The target was NapD from Aggregatibacter, a small chaperone for the periplasmic nitrate reductase NapA. Its binding site lay across the face of a beta sheet and the adjoining loops, where nonpolar side chains were bordered by charged ones. All structures described here were modeled, and every effect on binding is a prediction drawn from them rather than a measurement.

Target sequence: MNKTEILSMEEAKDWHVVGLVVQGNPKKIPAIRTALLAIPHTEVPTFDEKIGKIVAVMQSHDQHILLNNMESVKDIDGVITVSLIYHQQDEQSE

Starting sequence of the 66-residue helical minibinder: SRLRRKLRKLRAVAEIYVKEFGLFENIDELREALRKIAKKMMEDEEEFEEGMKVVDEFIEELKKQQ

Computed backbone of the complex, before any changes:
């Protein structure tokens, strides 16, 4: 690993990913999305303001970090529930 | 690899989308929604083309449920 370069999470030796559905106040969905995108290695592939749902994907090389990041979503203003829908891990060690 | 992991993420998001966001009146509407998701998740045209193979495979699996 080059210490001066940020490796893509998809290139990590240990790879953990979760898919979340975040339910929140419809009026706050844009702000919630922005807050989610600020979490490391987190993306928002789709959302629907009218029903107040956001799909978020979080990745990490370390499941401890991933769990902490997931738990932090509950602290975002306007978030009502966070549902873990999908969890997967993969190792390149064969 | 990097692309394989992206494709697994796309597949997972497609599953979440179907289960959580909507019922689709027809397959064409579903495919278009998933195409837009793949476009956001893939970084270039090569990745997008591979992503659409995953989307189409997922759709074929859904058809077998009927």

The binder laid its first helix across the sheet, while its second helix met target Pro45 and Thr46. Each variant carried one substitution and was compared with the parent sequence, meaning the best design up to that point.

The I16V substitution shortened a side chain in the first helix that rested on target Gly19, Val55 and Ile85. Carrying I16V, the design was predicted to be a far weaker binder than the parent sequence. The model could not place it on the target with confidence. Valine is one carbon smaller than isoleucine and may have fitted this part of the sheet less closely.

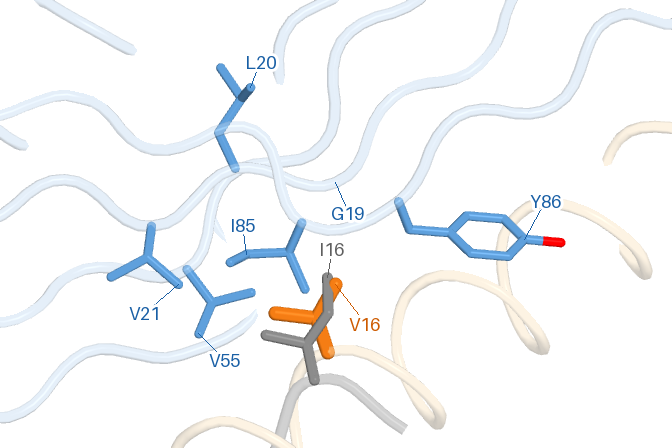
The I16V site, with the old side chain in gray, the new one in orange, and target residues including Gly19, Val55 and Ile85 in blue. In every panel, a dashed line is a polar contact in that particular model; only those that persist from model to model count as bonds in the text.

R2K exchanged one positive residue for another near the binder's amino terminus, where Arg2 lay against target Glu10 and Glu11. This variant ended up with far worse predicted binding. No reliable binding arrangement emerged, so the cause was uncertain, but keeping the charge was apparently insufficient.

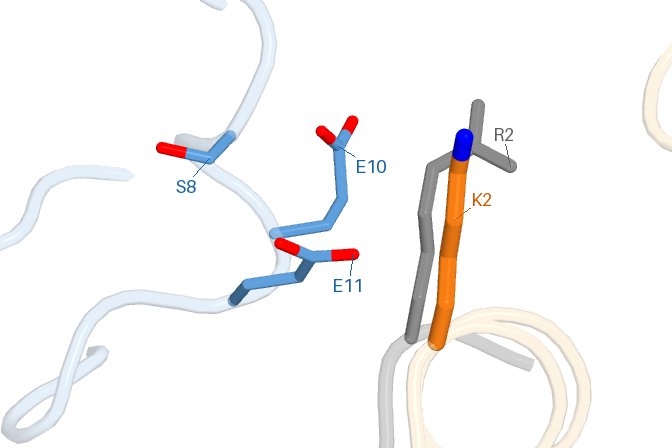
R2K beside target Ser8, Glu10 and Glu11.

R8V replaced an arginine in the first helix that packed against and hydrogen-bonded to target Gln88 and formed a salt bridge with Asp90. Against the parent sequence, R8V was predicted to leave binding about unchanged, and it was not kept. Valine gave up those interactions and touched target Trp15 instead, suggesting that nonpolar packing could make up for the polar contacts.

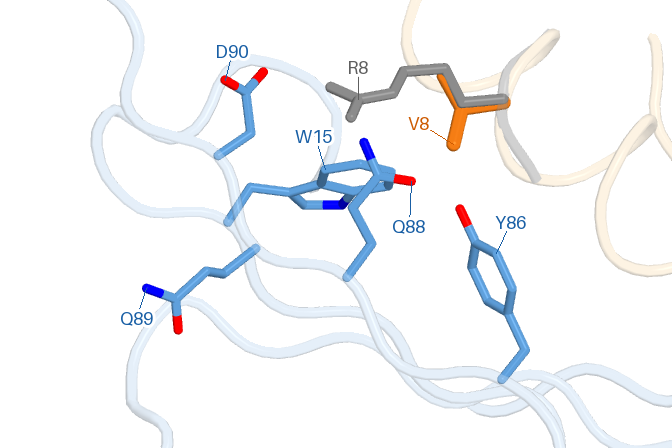
R8V among target Trp15, Tyr86, Gln88 and Asp90.

R8Q put a neutral amide in place of the same arginine, the partner of target Gln88 and Asp90. Computed affinity after R8Q stood below that of the parent sequence. Glutamine hydrogen-bonded to Asp90, but binder Lys9 lost its hydrogen bond to target Gln59, and binder Lys6 and Phe21 parted from target Glu10 and Phe47, respectively. Glutamine probably surrendered the salt bridge without gaining the nonpolar packing that valine had found.

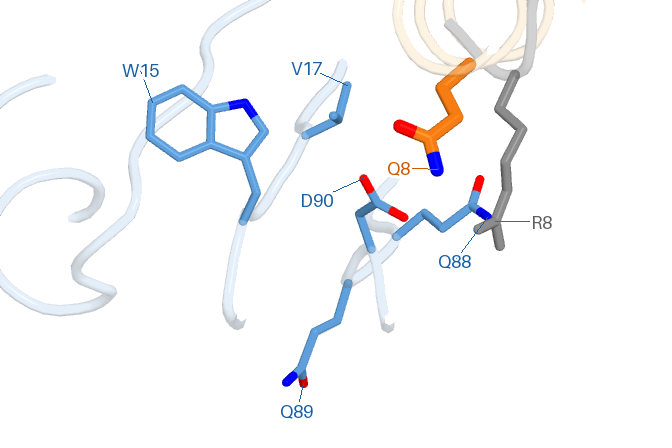
R8Q with target Trp15, Val17, Gln88 and Asp90.

K6N placed a shorter, uncharged residue where binder Lys6 had leaned on target Glu10. With K6N, the design was probably a far weaker binder than the parent sequence. Its position on the target became uncertain. Removing a positive charge beside an acidic loop may have contributed, as may asparagine's poor tendency to form helices.

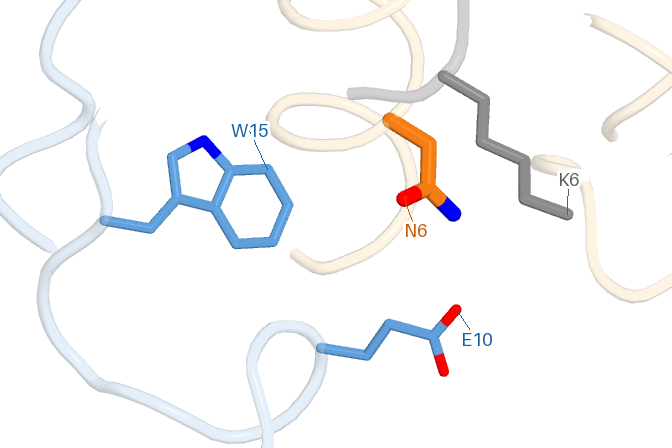
K6N near target Glu10 and Trp15.

K40M changed a lysine in the second helix that touched target Pro45 and sat close to the like charge of target Arg33. The modeled binder ended up binding far worse. Methionine kept the Pro45 contact and removed the apparent repulsion, but binder Arg8 lost its hydrogen bond to target Gln88, and packing on target Glu10 and Phe47 was reduced. The local contacts did not explain so large a loss.

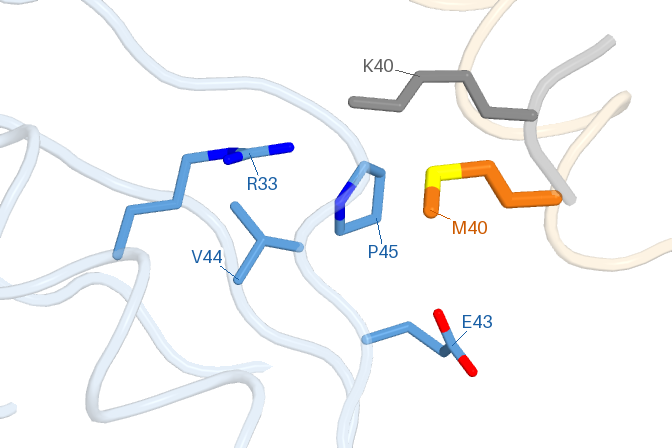
K40M with target Arg33, Glu43 and Pro45.

R2E reversed the charge of the binder arginine lying against target Glu10 and Glu11. Relative to the parent sequence, R2E was predicted to make a far poorer binder. The model settled on no dependable placement. Repulsion between glutamates was plausible, but since lysine had also fared badly, arginine's reach or broad guanidinium group may have mattered beyond its charge.

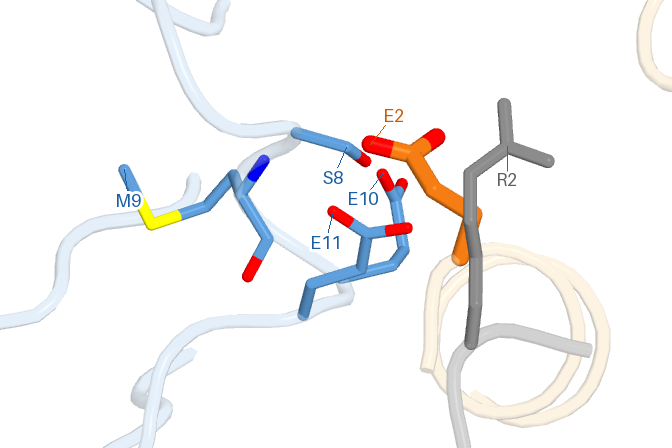
R2E, laid onto the parent sequence's pose, beside target Met9, Glu10 and Glu11.

R8Y introduced an aromatic ring where binder Arg8 had bonded to target Gln88 and Asp90. Predicted affinity after R8Y stood far above that of the parent sequence, and this variant became the new parent. Tyrosine packed against target Trp15 as well as Gln88 and Asp90. Nearby, binder Ser1 and Arg5 gained hydrogen bonds to the backbone of target Glu10 and Met9, respectively, and binder Arg4 reached Asp90, although some other contacts with Glu10 and Glu11 disappeared. The ring probably combined the nonpolar packing seen with valine and enough length to cover the arginine's former partners.

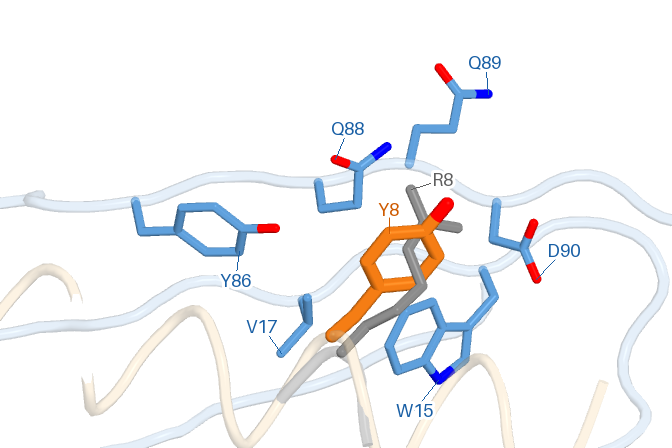
R8Y among target Trp15, Val17, Gln88 and Asp90.

I16V was then made in the Tyr8 background, where binder Ile16 contacted target Gly19, Val21, Val55 and Ile85. Carrying valine, the design was expected to bind more weakly than the parent sequence. The smaller residue touched target Leu20 in place of Val21, and binder Ile37 lost contact with target Pro45. Looser filling of the space over Gly19, which has no side chain, was a likely cause.

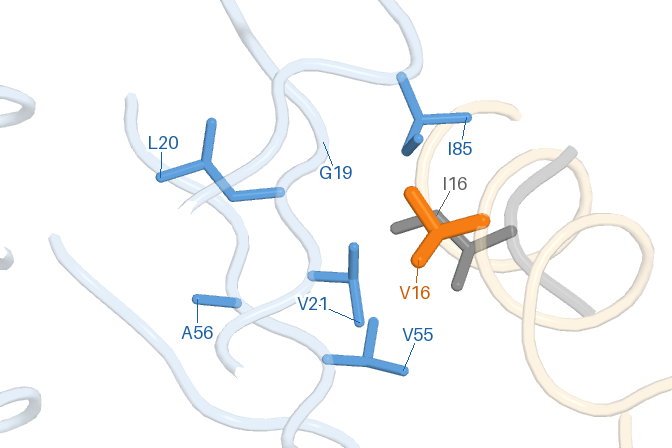
I16V over target Gly19, Leu20, Val21, Val55 and Ile85.

M41F altered a methionine in the second helix that had no consistent target contact in this parent sequence. The binder ended up binding better in the prediction, and M41F was carried forward with R8Y. Phenylalanine rested on target Pro45, binder Lys40 hydrogen-bonded to that proline's backbone, and binder Ile37 and Tyr8 reached target Thr46 and Val17, respectively. Some contacts of binder Ser1 and Arg2 were lost. Aromatic rings pack well against proline, and this one may have steadied the second helix on the target.

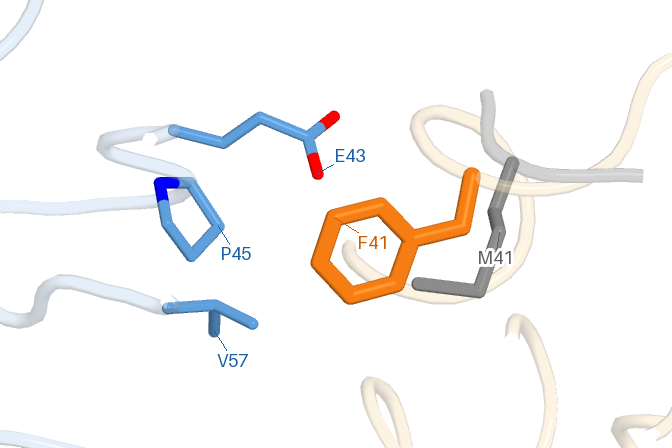
M41F beside target Glu43, Pro45 and Val57.

Y17L removed a ring in the first helix that touched target Thr46. Against the parent sequence, Y17L was predicted to leave binding much the same, so tyrosine stayed. Leucine made no lasting contact with the target, which suggested that the ring's contact contributed little.

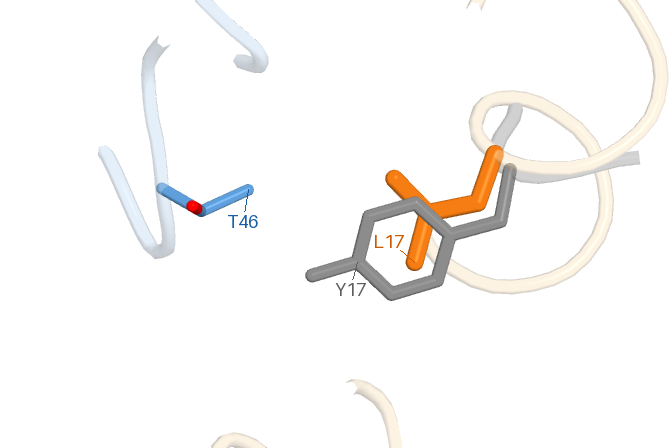
Y17L next to target Thr46.

E46K reversed a charge in the binder's third helix, at a residue with no regular target partner. Modeled affinity after E46K stood roughly level with that of the parent sequence, and the substitution was not retained. Lysine found no partner either, probably because it lay too far from the interface.

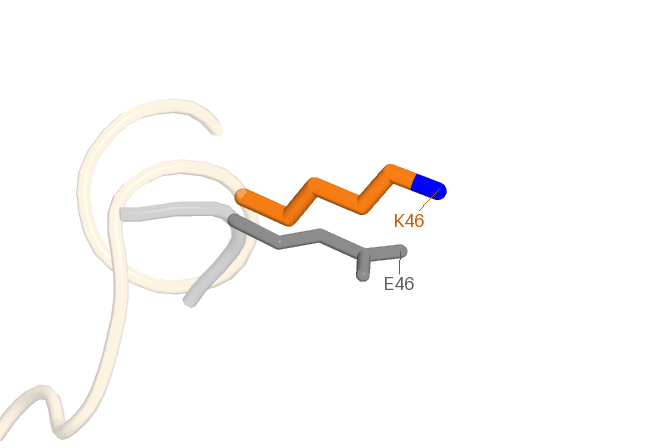
E46K, with no target residue near enough to be drawn.

I37V trimmed a side chain in the second helix that lay on target Pro45 and Thr46. Carrying I37V, the binder was predicted to be little different from the parent sequence, which remained in place. Valine held on to Pro45 but not Thr46, while binder Arg4 and Val13 picked up target Asp90 and Val55, respectively. The lost contact was presumably minor or offset by these gains.

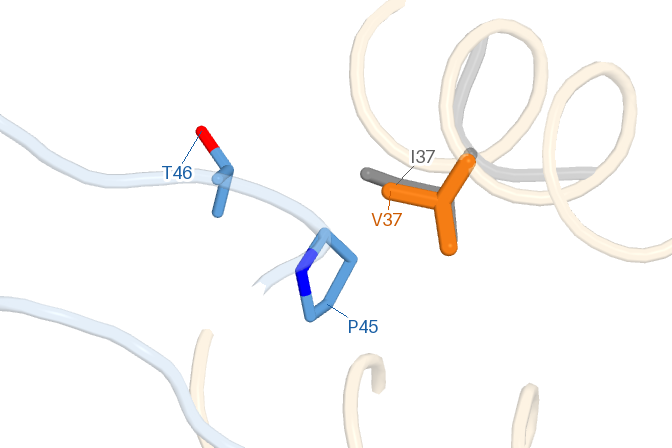
I37V alongside target Pro45 and Thr46.

L62V shortened a leucine in the third helix that did not steadily engage the target. The variant ended up with predicted binding about as good as before and was not adopted. Valine also stayed clear of the target, consistent with this helix serving mainly as a scaffold.

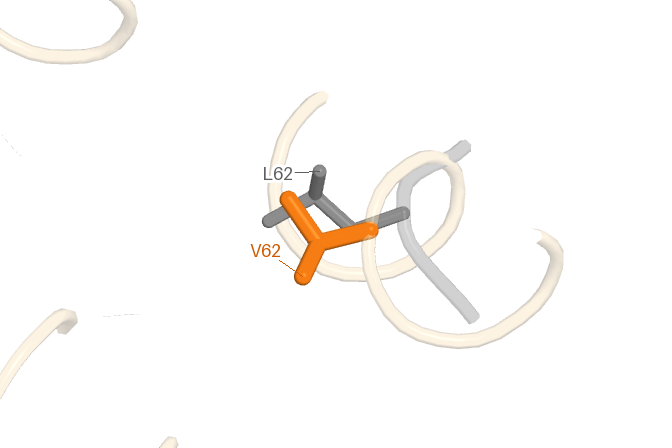
L62V, with no target residue within drawing distance.

A12V enlarged the small binder residue lying against target Tyr86. Compared with the parent sequence, A12V was predicted to give a far poorer binder. Valine still touched Tyr86, but binder Arg11 lost that ring, Ile16 lost target Val21, and Glu20 lost its backbone hydrogen bond to target Lys53. New contacts appeared toward target Glu10 and Trp15. The branched side chain may have acted as a wedge, tilting the helix off part of the sheet.

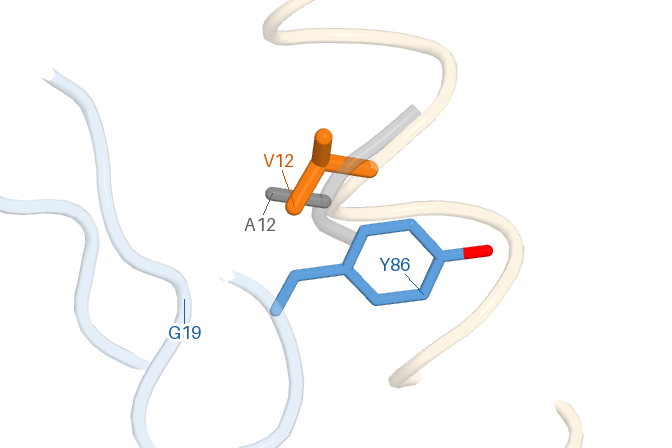
A12V near target Gly19 and Tyr86.

I16V was next made with both Tyr8 and Phe41 present, binder Ile16 still sitting on target Gly19, Val21, Val55 and Ile85. Its computed affinity stood below that of the parent sequence. Valine kept all those partners, while binder Tyr17 gained target Val55 and binder Ile37 lost target Thr46. The contacts alone did not explain the decline, though a less snug fit would account for valine's behavior in every background.

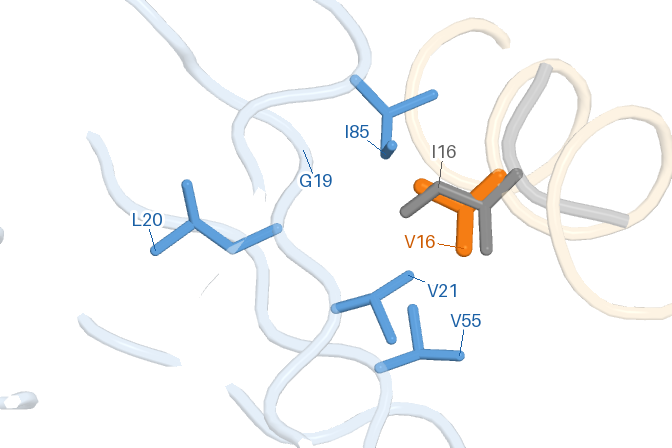
I16V facing target Gly19, Val21, Val55 and Ile85.

A12N put a larger, polar side chain in place of the alanine next to target Tyr86. In the model, the binder ended up binding worse. Asparagine touched Tyr86, but binder Arg11 and Glu15 no longer did, and binder Tyr8 left target Asp90, despite added contacts with target Glu10 and Glu11. As with valine, extra bulk probably kept the helix from seating closely.

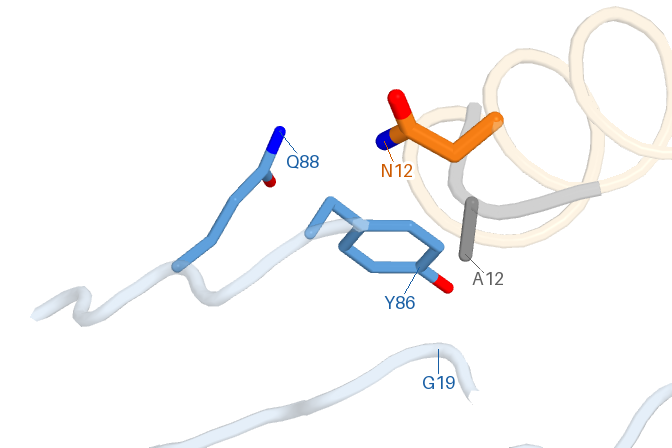
A12N with target Gly19, Tyr86 and Gln88.

E20A cut back a binder glutamate that lay on target Val21 and Ile85 and made both a salt bridge and a backbone hydrogen bond with target Lys53. Against the parent sequence, E20A was predicted to leave a far poorer binder. Alanine preserved the backbone bond and the Val21 contact but lost the salt bridge and Ile85. Binder Ile16 and Phe21 also came away from Val21 and Lys53, respectively. The glutamate's charge and length together probably secured this end of the helix.

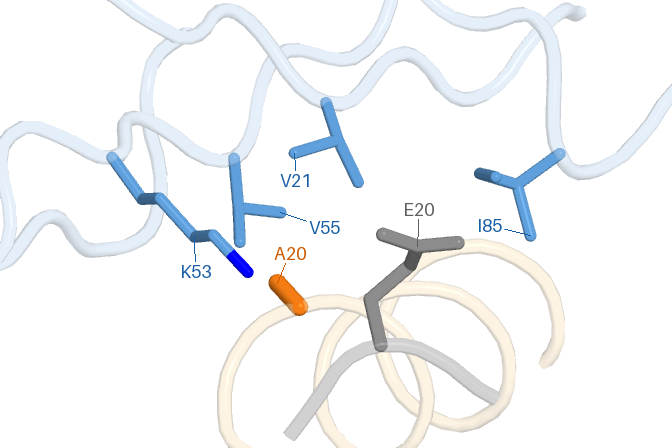
E20A among target Val21, Lys53, Val55 and Ile85.

The best design overall carried R8Y and M41F. It had a confidently modeled interface and was predicted to bind far better than the starting design.

Final sequence: SRLRRKLYKLRAVAEIYVKEFGLFENIDELREALRKIAKKFMEDEEEFEEGMKVVDEFIEELKKQQ

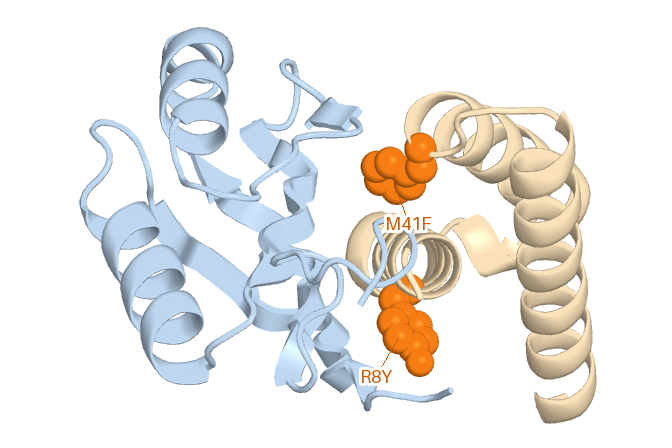
The final complex, with the target in pale blue, the binder in pale orange, and the substituted side chains Tyr8 and Phe41 as orange spheres.

On this target, the predictions favored a helix seated closely on the sheet, with a small alanine at binder position 12 against target Tyr86, isoleucine at 16 over target Gly19, Val21, Val55 and Ile85, and glutamate at 20 paired with target Lys53. They also favored aromatic residues flanking that core: tyrosine at 8 against target Val17, Gln88 and Asp90, and phenylalanine at 41 on target Pro45. Binder Arg4, Arg5 and Lys9 supplied salt bridges to target Asp90 and Glu43, though they were never varied.

The predictions argued against enlarging position 12, shortening 16 or 20, or placing glutamine at 8. They also supported keeping binder Arg2, Lys6 and Lys40, with the caveat that these were tested only in the starting design, and that Arg2 and Lys6 made no steady contact in the final one. Binder positions 17, 37, 46 and 62 each tolerated the substitution tried, without a predicted gain.